Target, a DUF2147 domain-containing protein from Mesorhizobium: MAACIFALPAKADPTHWIGDTVALRIMERGIICSAGPISLSLDGDALKAKLTASGIELSGALKSNETLEMNGRKGARIYNFTGKREKDLLRGSWIDAGSGCGGTWRAKPDDQATKAN

Starting minibinder: VSNMTLPEFMERRVDKTKRRAEKLVKKGKMSEAEYRKILSKMADKLDETLEELLDQDMEKEYKAFKKLRDKLRKEAQ

Predicted complex (target, then binder):
Amino acid sequence: MAACIFALPAKADPTHWIGDTVALRIMERGIICSAGPISLSLDGDALKAKLTASGIELSGALKSNETLEMNGRKGARIYNFTGKREKDLLRGSWIDAGSGCGGTWRAKPDDQATKAN
Amino acid sequence: VSNMTLPEFMERRVDKTKRRAEKLVKKGKMSEAEYRKILSKMADKLDETLEELLDQDMEKEYKAFKKLRDKLRKEAQ
Repeated sequence: MAACIFALPAKADPTHWIGDTVALRIMERGIICSAGPISLSLDGDALKAKLTASGIELSGALKSNETLEMNGRKGARIYNFTGKREKDLLRGSWIDAGSGCGGTWRAKPDDQATKAN
Repeated sequence: VSNMTLPEFMERRVDKTKRRAEKLVKKGKMSEAEYRKILSKMADKLDETLEELLDQDMEKEYKAFKKLRDKLRKEAQ
């Protein structure tokens, strides 16, 4: 009993999420908007993500009201991702101020990656 | 800027395109009919965006983009 009280607090392992981004075509400008797979880790309220095709990394937080925001930059790309968590779904929208592209995204738990964590 | 929603971001881009086209009309390098066609083309693209947002159950964004599309259609008349 006493040993359980004095044990180091177990930190919950990060959860891992996998999904996709989708680019919305709003204007005809000859610009090809990049979209593709995204992976995320949620460690407490800390969010980290990677756009796996480009290698661009995003970081941000999940708020107590289940909304989220992540940002990342690489070269001319300037990403802002926003969204919310609805149980086992993360979803929202994104913009890239550098290219002028934007769209939607969603992710679900990656139980294999979370287990290996 | 960093907390801009997707509809707000796209409205700014639409406005930038409109201002650019308006300048060309003012300089006589674009007709009023060509200007209205640009607005109509942007509205057509927003129709596609609205379908995608509806499919993804993005109600807030759908409503905002619908307002933008309707505004462009009215201005293109």

Every structure and binding effect described here came from computation rather than measurement.

## Design 1: position 56

Changing glutamine 56 to alanine, in the binder's second helix, raised computed binding sharply. Gln56 had hydrogen-bonded to the target's Thr104 and, through backbone, to Arg91, whereas Ala56 made a backbone hydrogen bond to the target's Arg106. Elsewhere, binder Met4 gained contact with the target's Ile95, and binder Leu6 and Phe9 with its Met27. Removing a long polar side chain may have let these hydrophobic groups settle better. This design became the baseline.

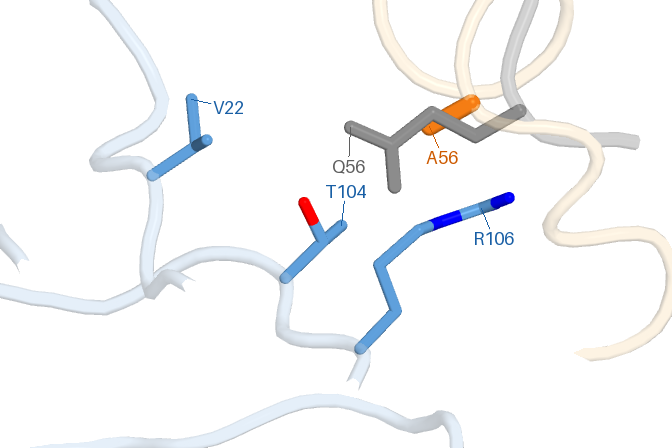
Glutamine 56 to alanine near target Val22, Thr104 and Arg106, with the old side chain gray, the new one orange and target residues blue. The close-ups each come from a single predicted structure, whose polar contacts are dashed; the text counts only contacts that most of the models share.

## Design 2: positions 3 and 13

Asparagine 3 to histidine, in the N-terminal loop, and arginine 13 to lysine, in the first helix, together had a positive predicted effect. Asn3 had only grazed the target, while His3 hydrogen-bonded to its Glu69. Arg13 had sat against the target's Arg29, another positive charge. Lys13 avoided that neighbor, kept the hydrogen bond to the backbone of target Gly100 and lay against Gly100 and Met27. Either the new bond or reduced repulsion could have helped, and both changes entered the baseline.

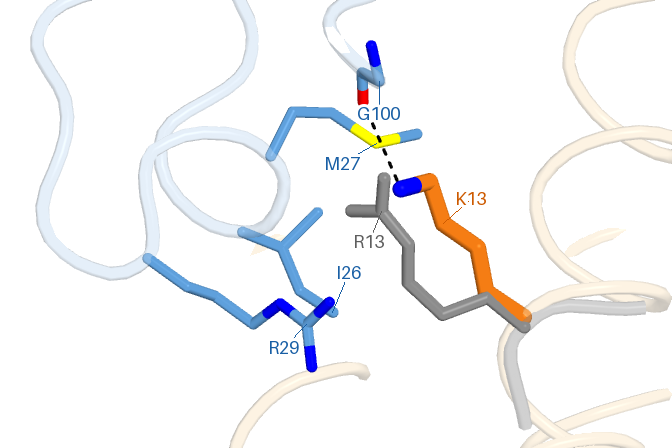
Arginine 13 to lysine, with target Ile26, Met27, Arg29 and Gly100.

## Design 3: position 58

With methionine 58 changed to leucine, in the loop after the second helix, predicted affinity was higher. Leu58 kept methionine's contacts with the target's Gly92 and Thr104 and added Arg91. Binder Ala56 also came to rest on Thr104, although the backbone hydrogen bonds at binder positions 56 and 57 disappeared. Branched, less flexible leucine probably fitted these target strands more snugly. The baseline now included it.

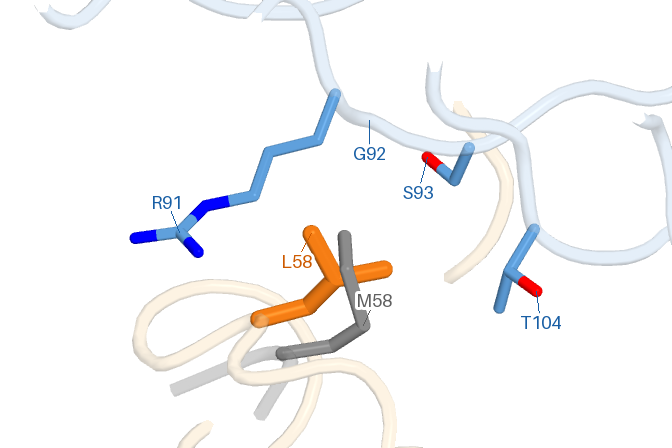
Methionine 58 to leucine, with target Arg91, Gly92, Ser93 and Thr104.

## Design 4: position 49

Computed binding went down when threonine 49, in the second helix, became valine. Thr49 had touched the target's Leu24. Val49 reached Ile26 as well, but binder Leu46 lost its own contact with Ile26. Replacing a hydroxyl with a methyl thus seemed to redistribute the packing rather than add to it. Threonine stayed.

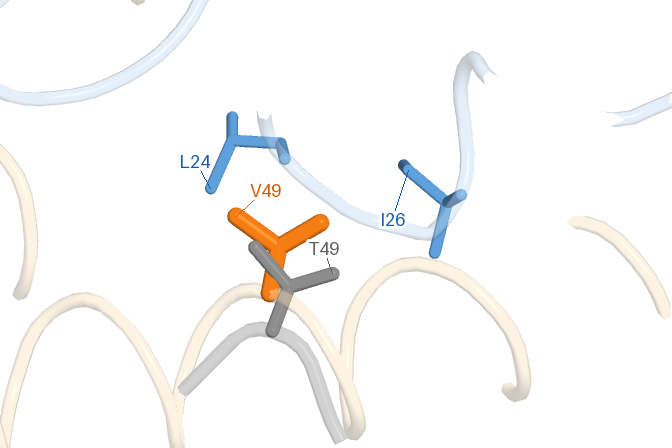
Threonine 49 to valine, beside target Leu24 and Ile26.

## Design 5: position 10

Methionine 10 to phenylalanine, in the first helix, lowered predicted affinity. Met10 had rested against the target's Ile26, but the ring met Leu24 instead. Binder Met4 lost its hold on target Asn80 and Ile95, and binder Lys13 traded contact with target Met27 for a salt bridge to Glu28. Leaving Ile26 and loosening the N-terminus may both have been costly. The change was dropped.

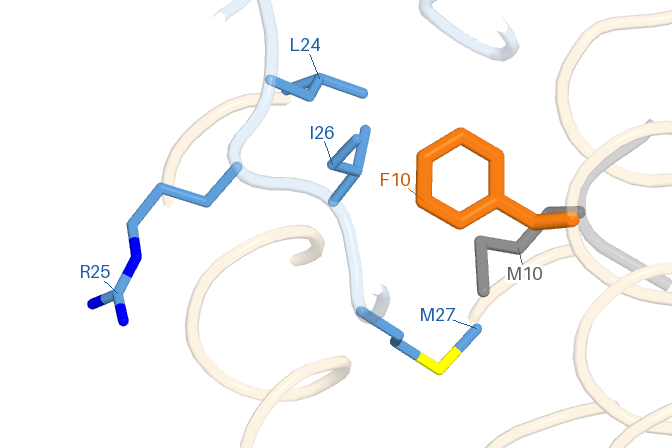
Methionine 10 to phenylalanine, with target Leu24, Arg25, Ile26 and Met27.

## Design 6: position 57

Replacing aspartate 57 with glycine, in the loop after the second helix, left computed binding about level. Asp57 had formed a salt bridge with the target's Arg91, which glycine hardly reached. Binder Ala56, however, gained a backbone hydrogen bond to that arginine. This may have compensated, or the salt bridge may have been worth little. The baseline kept aspartate.

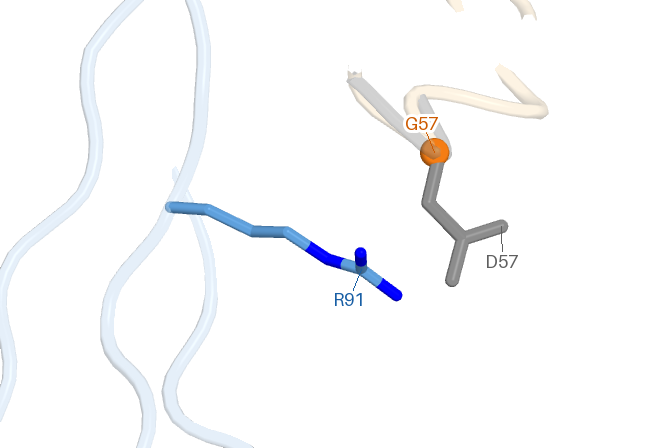
Aspartate 57 to glycine, next to target Arg91.

## Design 7: position 52

For glutamate 52 to methionine, in the second helix, the predicted effect was negative. Both side chains lay against the target's Leu24, so the more hydrophobic one found no new partner. Meanwhile, binder Lys45 and Leu46 lost contact with target Ile26, suggesting that the helix had shifted unfavorably. Glutamate was retained.

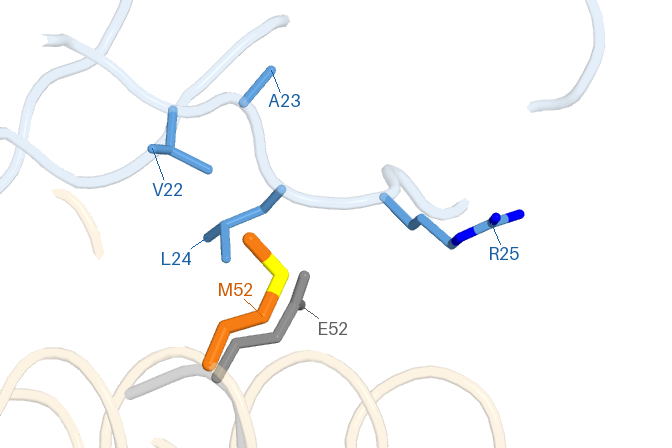
Glutamate 52 to methionine, with target Val22, Ala23, Leu24 and Arg25.

## Design 8: position 16

Lysine 16 to arginine, in the first helix, made no appreciable difference to predicted affinity. Neither side chain engaged the target consistently, and the positive charge was preserved, so the interface had little to respond to. The baseline stood.

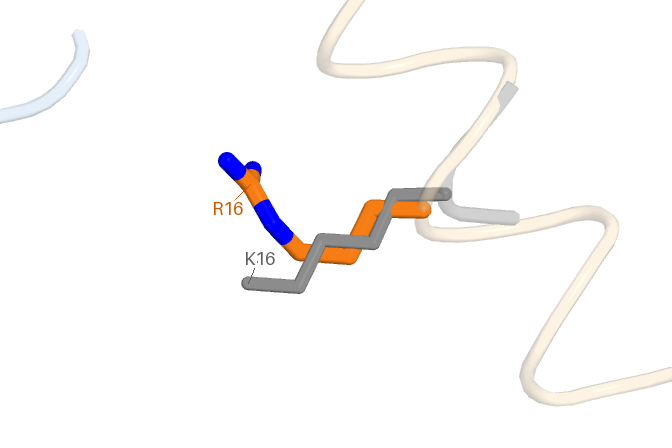
Lysine 16 to arginine, with no target residue near enough to show.

## Design 9: position 3

When histidine 3 went back to asparagine, computed binding held steady. The hydrogen bond to the target's Glu69 vanished, and Asn3 merely brushed Glu69, Asn71 and Asn80. That bond therefore appeared dispensable, pointing to Lys13 as the likelier source of the gain in design 2. Histidine remained in the baseline.

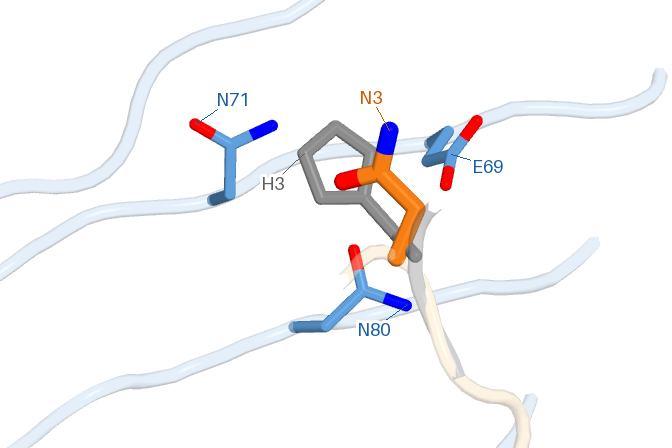
Histidine 3 to asparagine, near target Glu69, Asn71 and Asn80.

## Design 10: positions 5 and 10

Combining threonine 5 to valine, in the N-terminal loop, with methionine 10 to histidine gave much lower predicted affinity. Like threonine, Val5 only skimmed the target. His10 kept contact with target Ile26 and added Met27, but binder Met4 lost target Asn80 and Ile95, and binder Lys13 lost Met27. A polar ring may have suited this hydrophobic patch poorly, or valine may have disturbed the loop. The two effects could not be separated, and neither change was kept.

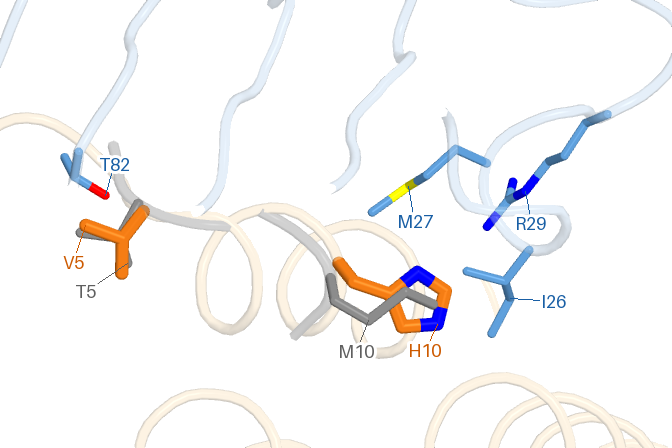
Methionine 10 to histidine and threonine 5 to valine, with target Ile26, Met27, Arg29 and Thr82.

## Design 11: position 10

The predicted effect of methionine 10 to tryptophan was roughly neutral. Unlike phenylalanine, this ring kept contact with the target's Ile26, while extending to Leu24 and Gly102. Binder Val14 and Met42 gained target Met27, but binder Lys45 and Leu46 lost Ile26, and Lys13 again swapped Met27 for Glu28. The position evidently had room for bulk, with gains and losses apparently cancelling. Methionine stayed.

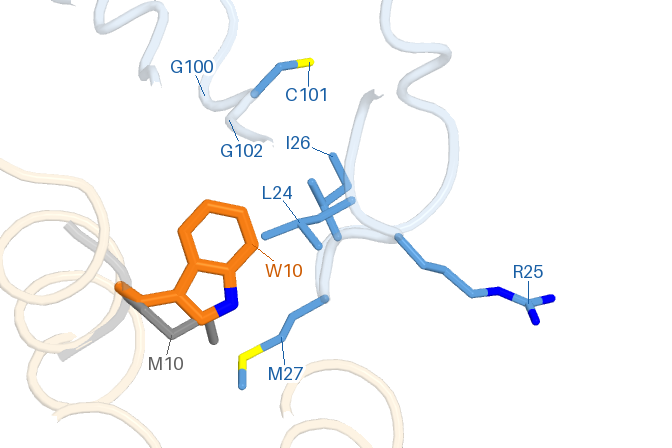
Methionine 10 to tryptophan, among target residues including Leu24, Ile26, Met27 and Gly102.

## Design 12: position 45

Changing lysine 45 to proline, within the second helix, brought computed binding down. Lys45 had leaned on the target's Ile26, close to the positive Arg29, whereas Pro45 touched Arg25. Binder Phe9 and Phe65 picked up Ile26, but binder Leu46 lost it and Leu6 lost target Leu24. Proline cannot donate a helical backbone hydrogen bond, so distortion probably outweighed any relief from repulsion. It was not adopted.

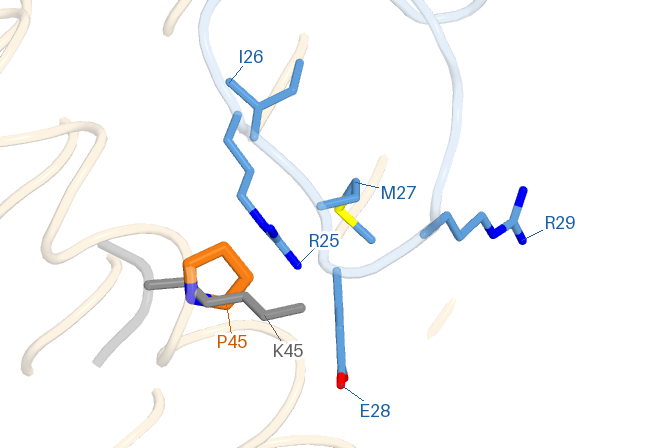
Lysine 45 to proline, beside target Arg25 through Arg29.

## Design 13: position 6

Predicted affinity fell steeply with leucine 6 changed to asparagine, early in the first helix. Leu6 had nestled among the target's Leu24, Ser93, Ile95 and Gly102. With asparagine, the binder could not be placed reliably, so its new contacts were unknown. An amide would probably pay heavily to shed water in this largely nonpolar spot. Leucine was kept.

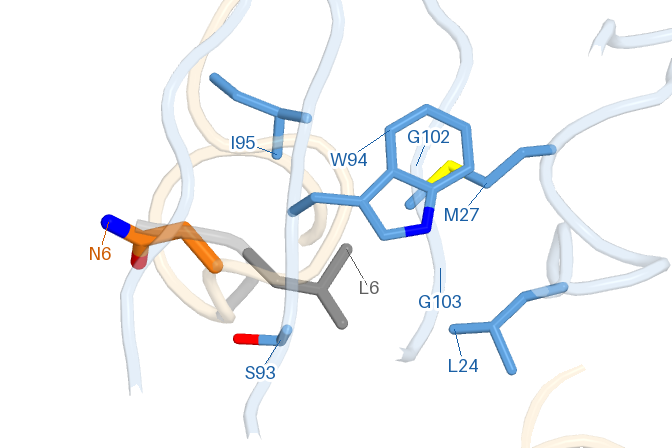
Leucine 6 to asparagine, overlaid on the baseline's pose, with target residues including Leu24, Ser93, Ile95 and Gly102.

## Design 14: position 61

Glutamate 61 to proline, in the third helix, had a strongly negative predicted effect. Glu61 had lain against the target's Ser93 and hydrogen-bonded to it, while proline made no lasting contact. The binder's N-terminus also loosened, with His3 no longer resting against target Glu69 and Met4 losing Asn80 and Ile95. The missing bond, proline's backbone constraint or both may have been responsible. The baseline was unchanged.

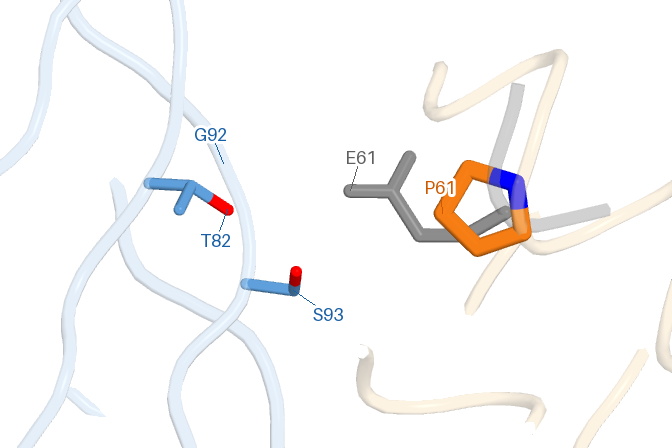
Glutamate 61 to proline, with target Thr82, Gly92 and Ser93.

## Design 15: positions 6 and 61

Leucine 6 to lysine, paired with glutamate 61 to aspartate, sent computed binding far down. No trustworthy arrangement of the complex emerged. Lysine would bring a charge to the nonpolar site by the target's Leu24 and Ile95, and the shorter aspartate might fall short of its Ser93. Design 13 made position 6 a likely culprit, but neither change was tested alone. Both were discarded.

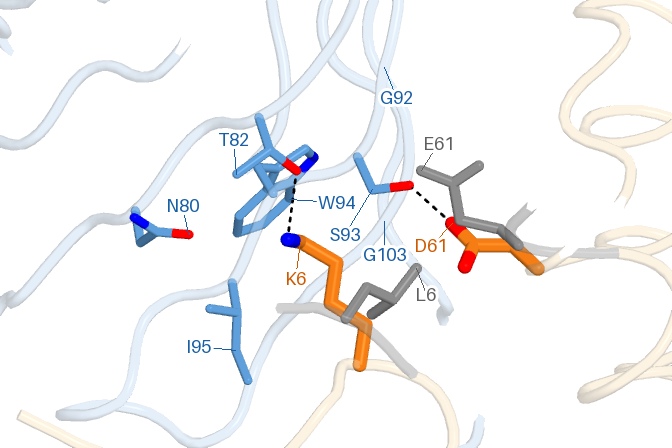
Leucine 6 to lysine and glutamate 61 to aspartate, with target residues including Gly92, Ser93, Ile95 and Gly103.

## Design 16: position 10

With methionine 10 changed to arginine, predicted affinity was lower. Arg10 left the target's Ile26 and only glanced off Met27. Binder Leu46 also lost Ile26, and Lys13 again moved from target Met27 to Glu28. Tryptophan had produced those same side effects without a penalty, so the likelier cause was that arginine, like phenylalanine, gave up position 10's own contact with Ile26. Methionine remained.

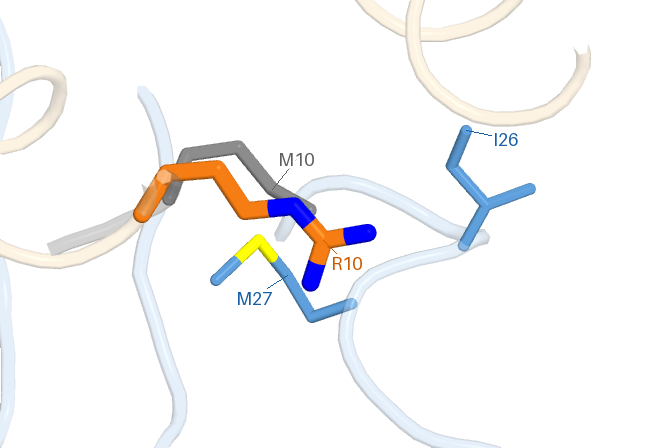
Methionine 10 to arginine, near target Ile26 and Met27.

## Design 17: position 45

Lysine 45 to glutamate left computed binding essentially unchanged. Glu45 preserved the contact with the target's Ile26 and turned the charge repulsion with Arg29 into a salt bridge. The contacts did not explain why this brought no gain, though water often weakens exposed charge pairs. Lysine stayed in the baseline.

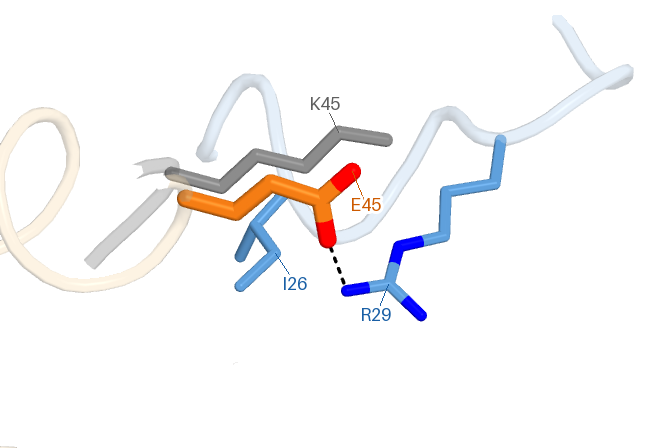
Lysine 45 to glutamate, with target Ile26 and Arg29.

## What the predictions favor

Design 3 was the best overall, with a confidently modelled interface and much higher predicted affinity than the starting binder. It carried asparagine 3 to histidine, arginine 13 to lysine, glutamine 56 to alanine and methionine 58 to leucine.

Final sequence: VSHMTLPEFMERKVDKTKRRAEKLVKKGKMSEAEYRKILSKMADKLDETLEELLDADLEKEYKAFKKLRDKLRKEAQ

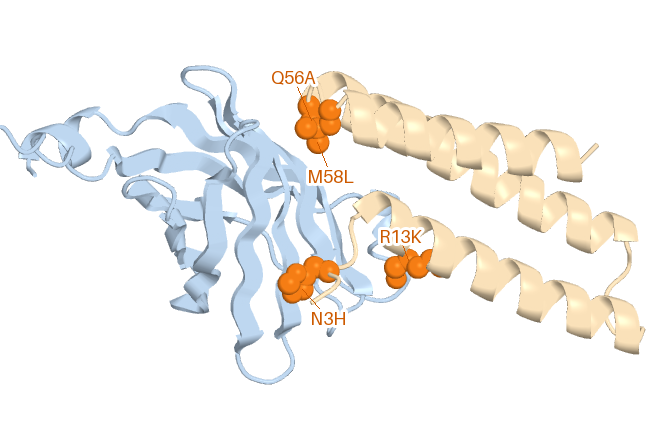
The whole final complex, with the target pale blue, the binder pale orange and the side chains that differ from the start as orange spheres.

The predictions favor a largely hydrophobic interface around the target's Leu24, Ile26 and Ile95. On the binder, that means leucine at 6, supported by Met4 and Phe9, and a nonpolar residue at 10 that reaches Ile26, either methionine or tryptophan. Along the second helix, they favor keeping Thr49 and Glu52 against target Leu24, since more hydrophobic replacements did not pay.

Near the target's Arg91 and Thr104, they favor small alanine at binder position 56 and branched leucine at 58. Binder Glu61 appears worth keeping for target Ser93, as does Lys13 for the backbone of target Gly100.

Binder positions 3, 16 and 57 tolerated the alternatives tried, and adding or removing a salt bridge made little predicted difference. The changes to avoid are polar or charged side chains at binder position 6, residues at 10 that abandon the target's Ile26, and proline at the helical positions 45 and 61.